User: The target is phosphoglycerate mutase from Bacillales: MLLLILRHGQTEADILNVHEGRADYEMTETGHKQAKKMAQYISSKFNPNVVISSTMTRTKQTTEHIVKSLSTQVVYDQRLVEWNNGVLAGLKREEALKRYPMPPNGRPLTEAIEEGESELAFRHRVEEAIYEILEQYKDSDQILIVSHGGTISHLLNILLGYSITGGMIFPTADLGLHCIEIKEDKKIVRFLNYSLERFQ

The starting nanobody, numbered sequentially along its chain, is: EVQLVESGGGLVKPGGSLRLSCAASGFTIRDYVMAWFRQAPGKEREFVSAIFTDGGTYYADSVKGRFTISRDNAKNSLYLQMNSLRAEDTAVYYCAAFEAYDYGFLSVYWGQGTLVTVSS

Co-folded model of the target and the binder:
């Protein structure tokens, strides 16, 4: 089985310089162009049997580009949404830093940001999602997941066997693509964070 | 190996000026949101000022117009020019560095602080 994991494209939150998370911003024109190019790449190199997307607007818009290039089933899963960043959602980044700075020793894994979720709760729902997805689609040749930066970092940690306390972060660029092959007793990292655009 | 070292604190009379410096080592400040916080005796640490990676500067209302944040990427140093100092500006001043992500901040480095006392 090939497991493909894709981050959504650039959103208006980047233009507005606000924290995103559960704030439901749309992709920019640039984000749509990037998603179209990535959809063409995926259709030329892969053949996903199912696309499983987060329920947020930016991932739905990304998924719409993918399914135009593929004749495949789409499933939406709320557990794949971004970190519930509570009071940070939609807040200007400078205002967030002023009002809700990170504590000097970081936030405990069990402590939720106000109106949000803890890191432990976040990882738990991502674990539940991926374990159920892999069981439900165990006979599929290729699965494509469309999600968000924080969620994808947890997906990769879980799939690669890293502890929540291990401090491993897997960054994903806008429209960054990961590919993990799952065999009987092995997981093979084919590539991580492949992007059609290069930054120098 | 990461260090933030503040200097330039001291005793000053009301209406006076001080310039704080923060020398960074072990990382490049250009890539971080750099900030000043302060903590008065018996109070929580509070935001003073920040400079973002795009050069945007931000201030707490209590210091706006009196304090100026700046950085020198070549010297890997952060500065706070404090003018028209008041008794309520008395605090330990901390230099801090933050990594910003779409959903929040993940990494924090803090200095040891430098004491500023504004007294007659």
């Amino acid at each position: 089985m090939l497991l493909l994991i894709l981050r959504h494209g650039q959103t208006e939150a980047d233009i507005l310089n606000v924290h995103e998370g559960r704030a439901d911003y749309e992709m920019t024109e640039t984000g749509h162009k990037q998603a179209k190019k990535m959809a063409q790449y995926i259709s030329s190199k892969f053949n996903p049997n199912v696309v499983i997307s987060s329920t947020m607007t930016r991932t739905k818009q990304t998924t719409e580009h993918i399914v135009k290039s593929l004749s495949t089933q789409v499933v939406y899963d709320q557990r794949l949404v971004e970190w519930n960043n509570g009071v940070l959602a939609g807040l200007k980044r400078e205002e967030a830093l002023k009002r809700y700075p990170m504590p000097p020793n970081g936030r405990p894994l069990t402590e939720a940001i106000e109106e949000g979720e803890s890191e432990l709760a976040f990882r738990h729902r991502v674990e539940e999602a991926i374990y159920e997805i892999l069981e439900q689609y165990k006979d599929s040749d290729q699965i494509l997941i469309v999600s968000h930066g924080g969620t994808i970092s947890h997906l990769l940690n879980i799939l690669l066997g890293y502890s929540i306390t291990g401090g491993m972060i897997f960054p994903t660029a806008d429209l960054g693509l990961h590919c993990i092959e799952i065999k009987e007793d092995k997981k093979i990292v084919r590539f991580l964070n492949y992007s059609l655009e290069r930054f120098q | 190996e990461v260090q933030l070292v503040e200097s330039g604190g001291g005793l000053v009379k009301p209406g006076g000026s001080l310039r704080l410096s923060c020398a960074a080592s072990g990382f490049t400040i250009r890539d971080y949101v750099m900030a000043w916080f302060r903590q008065a005796p018996g109070k929580e640490r509070e935001f003073v000022s920040a400079i973002f990676t795009d050069g945007g500067t931000y201030y707490a209302d209590s210091v706006k117009g009196r304090f100026t944040i700046s950085r020198d990427n070549a010297k890997n140093s952060l500065y706070l020019q404090m003018n028209s100092l008041r008794a309520e500006d008395t605090a330990v001043y901390y230099c801090a560095a933050f990594e910003a992500y779409d959903y929040g901040f993940l990494s924090v480095y803090w200095g040891q602080g430098t004491l500023v006392t504004v007294s007659s």

Reply: All structures and binding outcomes here are computational estimates, with no measurement behind them.

User: What does Gly56Asp in the binder's CDR2 do?

Reply: Predicted affinity is higher, and this variant becomes the current lead. Glycine has no steady target contact, whereas aspartate forms a salt bridge with target Arg93. The added charge pairing probably explains the gain.

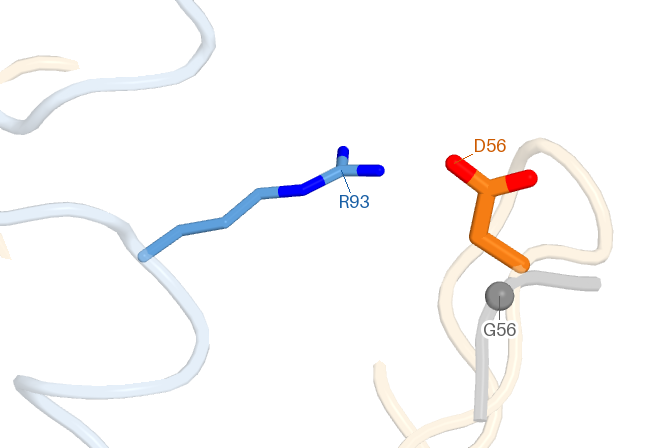
Gly56Asp beside target Arg93, with the old side chain gray, the new one orange and target residues blue. The close-ups each come from a single predicted structure, whose polar contacts are dashed; the text counts only contacts that most of the models share.

User: What about Ser107Val in CDR3?

Reply: Predicted affinity is far lower, so serine stays. It only grazes target Met102, and the valine variant cannot be placed reliably on the target. So slight a contact does not explain the loss.

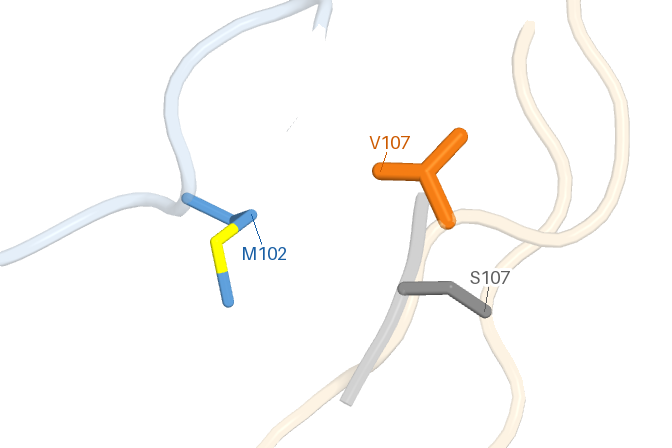
Ser107Val with target Met102.

User: And Asp54Leu in CDR2?

Reply: This variant has lower predicted affinity than the current lead. Aspartate forms a salt bridge with target Arg93, while uncharged leucine finds no steady partner, suggesting that the charge matters. Farther away, binder Tyr103 loses its packing against target Glu82 and Trp83 and meets Gly149.

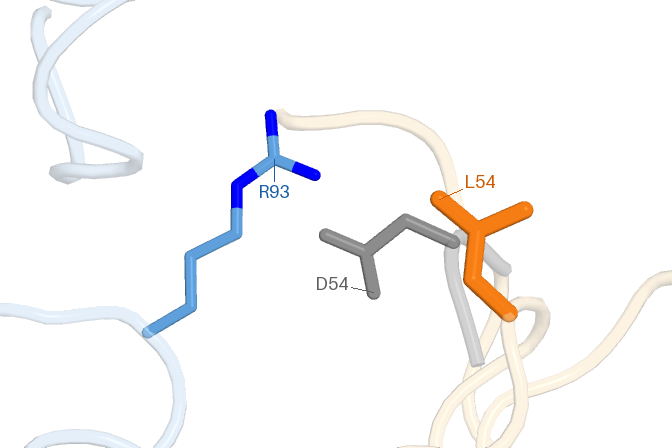
Asp54Leu with target Arg93.

User: How does Phe52Leu in CDR2 fare with Tyr103Gln and Leu106Phe in CDR3?

Reply: Together they give much lower predicted affinity. In the current lead, Phe52 rests against target Arg93, Glu94 and Leu97, and Leu106 against target Ile169. Binder Tyr103 fits against target Glu82, Trp83 and Gly150, with a backbone hydrogen bond to Asn85. The variant has no dependable modelled arrangement. Losing two packed rings may hurt, but no single change can be blamed.

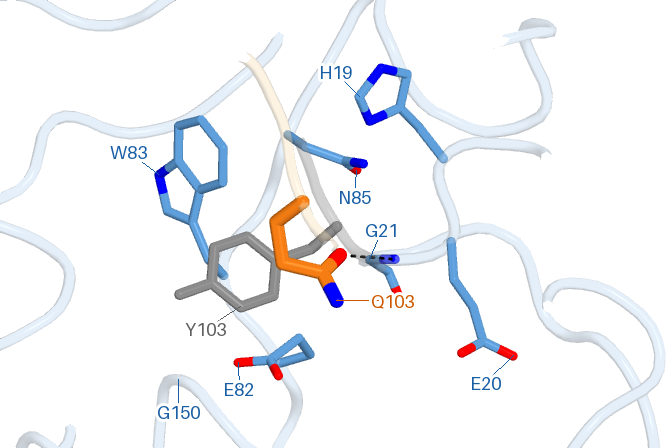
Tyr103Gln among target residues including Glu82, Trp83, Asn85 and Gly150.

User: What happens with Asp102Gly in CDR3?

Reply: It lowers predicted affinity. Aspartate makes a salt bridge with target Arg7 and a backbone-to-backbone hydrogen bond with Glu20, though it lies near the like charges of Glu20 and Glu82. Glycine holds no steady contact, the binder shifts, and its Tyr103 loses target Glu82, Trp83 and Asn85. Glycine's flexibility may unsettle the loop, and new contacts with target Pro171 and Glu119 apparently do not compensate.

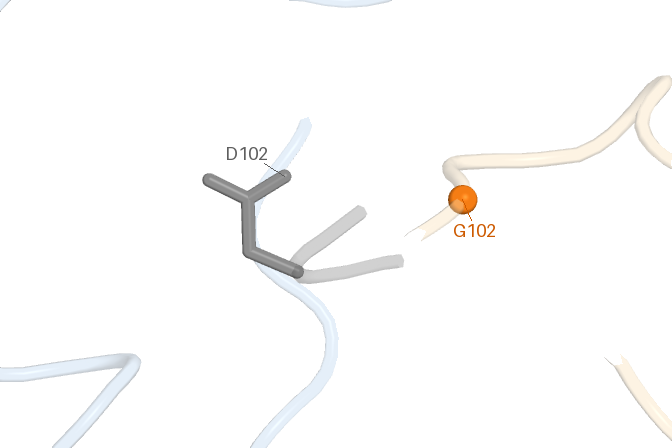
Asp102Gly, with the earlier binder overlaid on the variant.

User: What about Phe98Leu with Ser107Ala, both in CDR3?

Reply: Predicted affinity comes out far lower. Binder Phe98 lies against target Leu97, while Ser107 just brushes target Met102. A smaller side chain may cover Leu97 less well, but the variant's placement is uncertain and the two effects cannot be separated.

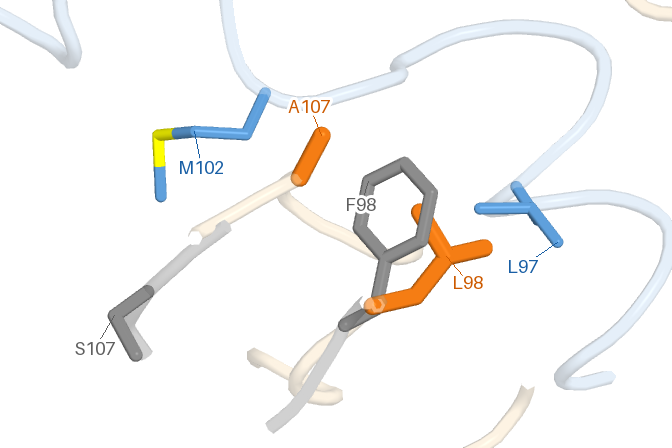
Phe98Leu and Ser107Ala with target Leu97 and Met102.

User: And Asp102Ser, Tyr103Phe and Phe105Gly together in CDR3?

Reply: The combination has lower predicted affinity, and the binder sits differently. Its residue 102 gives up target Arg7 and Glu20 for a faint contact with Trp83. The ring at 103 moves from the target's Glu82 and Trp83 to Leu97 and Met102. Binder Phe105 covers target Ala96 and Leu97, whereas glycine only skims target Arg107. The loop seems to lose several anchors at once.

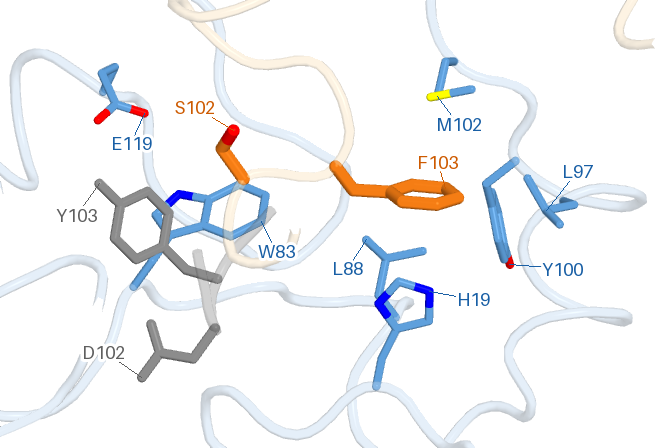
Tyr103Phe and Asp102Ser with target residues including Trp83, Leu97 and Met102.

User: How about Tyr58Leu in CDR2 plus Asp102Leu?

Reply: Predicted affinity is much lower, with no trustworthy placement of the binder. The changes remove a ring lying against target Glu94 and the charge paired with target Arg7. Leucine at 102 may suit such polar surroundings poorly, although its share of the loss is unknown.

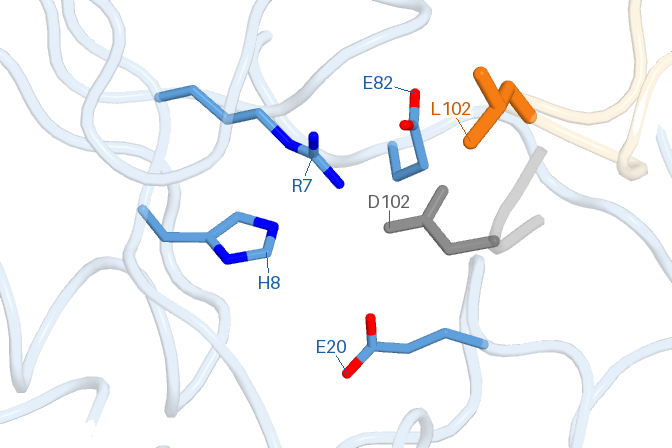
Asp102Leu with target Arg7, His8, Glu20 and Glu82.

User: What does Tyr103Asn do alone?

Reply: It gives lower predicted affinity. Where tyrosine packs against target Glu82, Trp83 and Gly150, the smaller asparagine scarcely reaches Arg7, Glu82, Gly149 and Gly150. Neighbouring binder Asp102 also loses its bonds to target Arg7 and Glu20. A large ring probably both fills this site and steadies the loop.

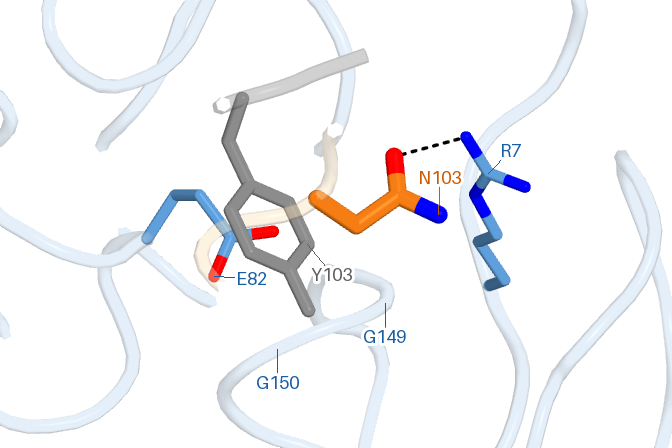
Tyr103Asn with target Arg7, Glu82, Gly149 and Gly150.

User: What about Tyr101Phe, Ser107Val and Val108Ser in CDR3?

Reply: Predicted affinity is higher, and all three join Asp56 in the current lead. Phe101 settles against target Ile169, which tyrosine only grazes. Ser108 keeps valine's contact with target Met102 and adds a hydrogen bond to the backbone of Pro103, something valine's side chain cannot do. Residue 107 trades a light touch on target Met102 for one on Ile169, and binder Leu106 gains packing against target Trp83. No change earns the credit alone, and since Ser107Val by itself is strongly unfavorable, its effect appears to depend on its neighbours.

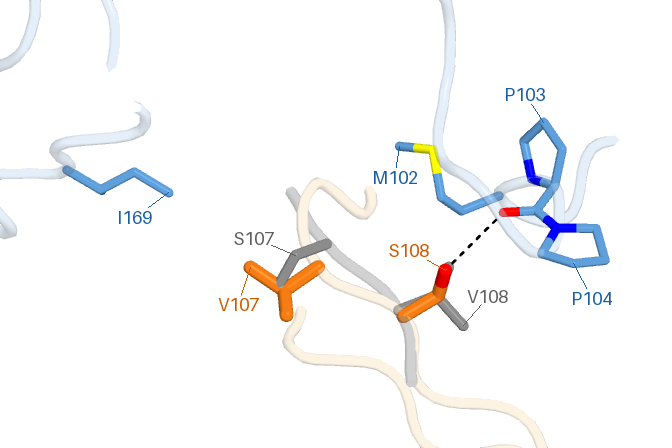
Val108Ser and Ser107Val with target Met102, Pro103, Pro104 and Ile169.

User: And Tyr59Arg in CDR2 with Asp102Tyr and Phe105Leu?

Reply: This set leaves predicted affinity far lower. Either residue at 59 hardly reaches target Lys98. Tyr102 loses aspartate's bonds to target Arg7, His19 and Glu20, and residue 105 moves from target His19 and Leu97 to Glu119. Binder Tyr103 also parts from target Glu82, Trp83 and Asn85, so disruption of CDR3 is the likelier cause.

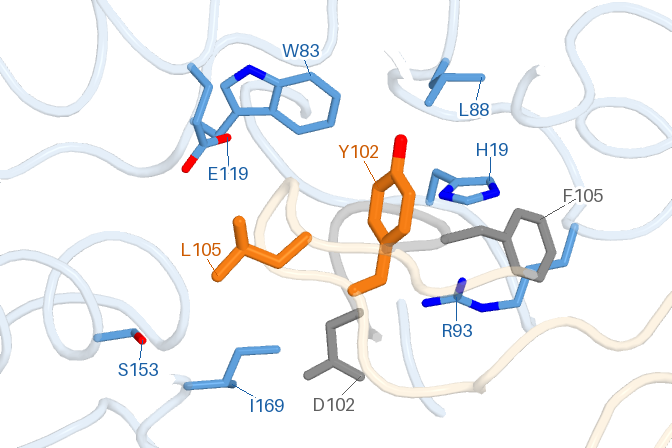
Asp102Tyr and Phe105Leu with target residues including His19, Arg93 and Glu119.

User: How do Glu99Leu and Tyr103Trp in CDR3 fare?

Reply: The pair has higher predicted affinity, and both enter the current lead. Glu99 has no steady partner, while leucine lightly touches target Ile169. Trp103 retains tyrosine's packing against target Glu82, Trp83 and Asn85 and the backbone hydrogen bond to Asn85, though not the Gly150 contact. A broader ring or a nonpolar neighbour for Ile169 could help, but the contacts do not settle which.

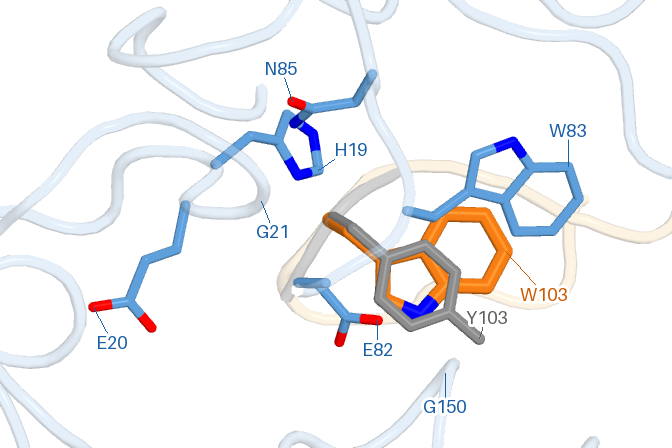
Tyr103Trp among target residues including Glu82, Trp83 and Asn85.

User: What about Ala35Phe in CDR1, Ala50Phe in CDR2 and Ser108Ile in CDR3?

Reply: Predicted affinity is much lower. Both alanines just reach target Leu97, and both phenylalanines press against it, but the binder shifts. Despite some new contacts, its Phe37, Phe47 and Phe52 lose target Pro101, Lys98 and Leu97, respectively. Ile108 also gives up serine's contacts with target Met102 and Pro103, merely brushing Ile169. The added bulk may displace a surface that already fits.

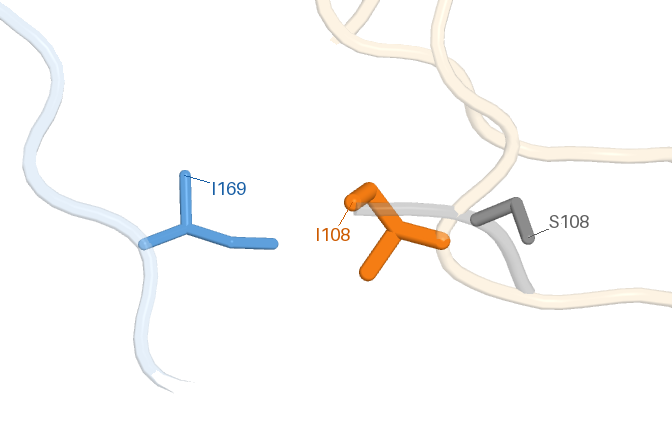
Ser108Ile with target Ile169.

User: And Asp54Glu with Tyr58Asn in CDR2?

Reply: They lower predicted affinity. Glu54 preserves the salt bridge with target Arg93, and Asn58, like tyrosine, lies against target Glu94. The contacts therefore offer no clear explanation, though a more flexible acid or a smaller packing surface might contribute.

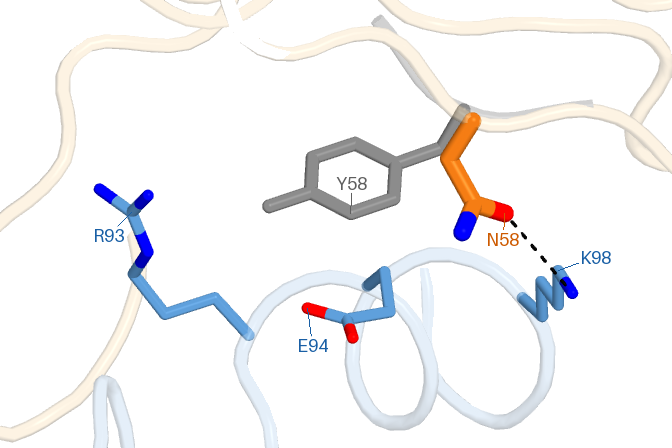
Tyr58Asn with target Arg93, Glu94 and Lys98.

User: What does Asp102Ser do alone?

Reply: Predicted affinity is about the same, and the current lead keeps aspartate. Serine loses the salt bridge with target Arg7 but retains the backbone hydrogen bonds to His19 and Glu20. It also removes a negative charge near target Glu20 and Glu82, which may offset the loss. Nearby, binder Trp103 gains packing against target Gly150, while binder Phe101 loses a backbone hydrogen bond to target His19.

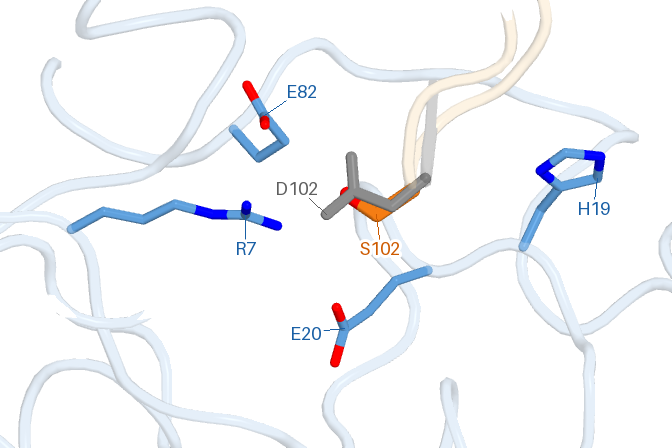
Asp102Ser with target Arg7, His19, Glu20 and Glu82.

User: Which design ranks best overall?

Reply: It carries Gly56Asp, Glu99Leu, Tyr101Phe, Tyr103Trp, Ser107Val and Val108Ser, with a confidently modelled interface and far higher predicted affinity than the start. Its sequence is: EVQLVESGGGLVKPGGSLRLSCAASGFTIRDYVMAWFRQAPGKEREFVSAIFTDGDTYYADSVKGRFTISRDNAKNSLYLQMNSLRAEDTAVYYCAAFLAFDWGFLVSYWGQGTLVTVSS

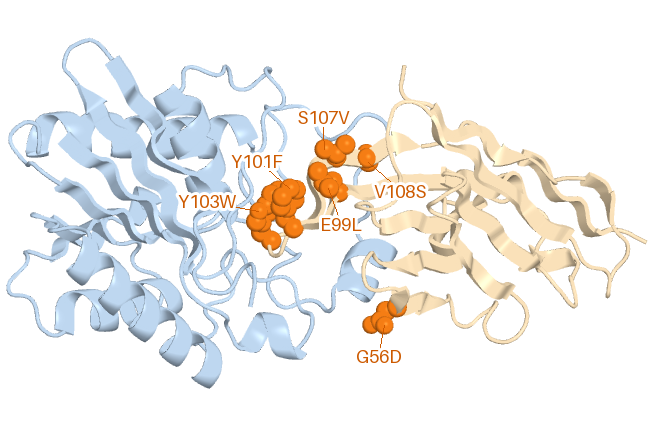
The whole final complex, with the target pale blue, the binder pale orange and side chains that differ from the start as orange spheres.

User: What does this target want from a binder?

Reply: The predictions favor aspartates at binder positions 54 and 56, both paired with target Arg93. Aromatic side chains at binder 37, 47, 52, 58, 98 and 105 cover the target helix around Glu94 and Leu97 and the loop beyond it.

In CDR3, they favor a large aromatic at 103 against target Glu82, Trp83 and Asn85. Position 102 suits a small polar residue that preserves backbone bonds to target His19 and Glu20, and its salt bridge appears dispensable in the best design. That design also has Phe101 and Leu106 against target Ile169, with Ser108 and framework Trp110 hydrogen bonding to the backbone of target Pro103 and Met102, although none of these is assessed alone.

The predictions argue against leucine at 54, glycine at 102, asparagine at 103 and valine at 107 without its accompanying changes. With less certainty, because the evidence comes from combined changes, they also disfavor bulky residues at 35, 50 and 102 and smaller replacements for the rings covering the helix.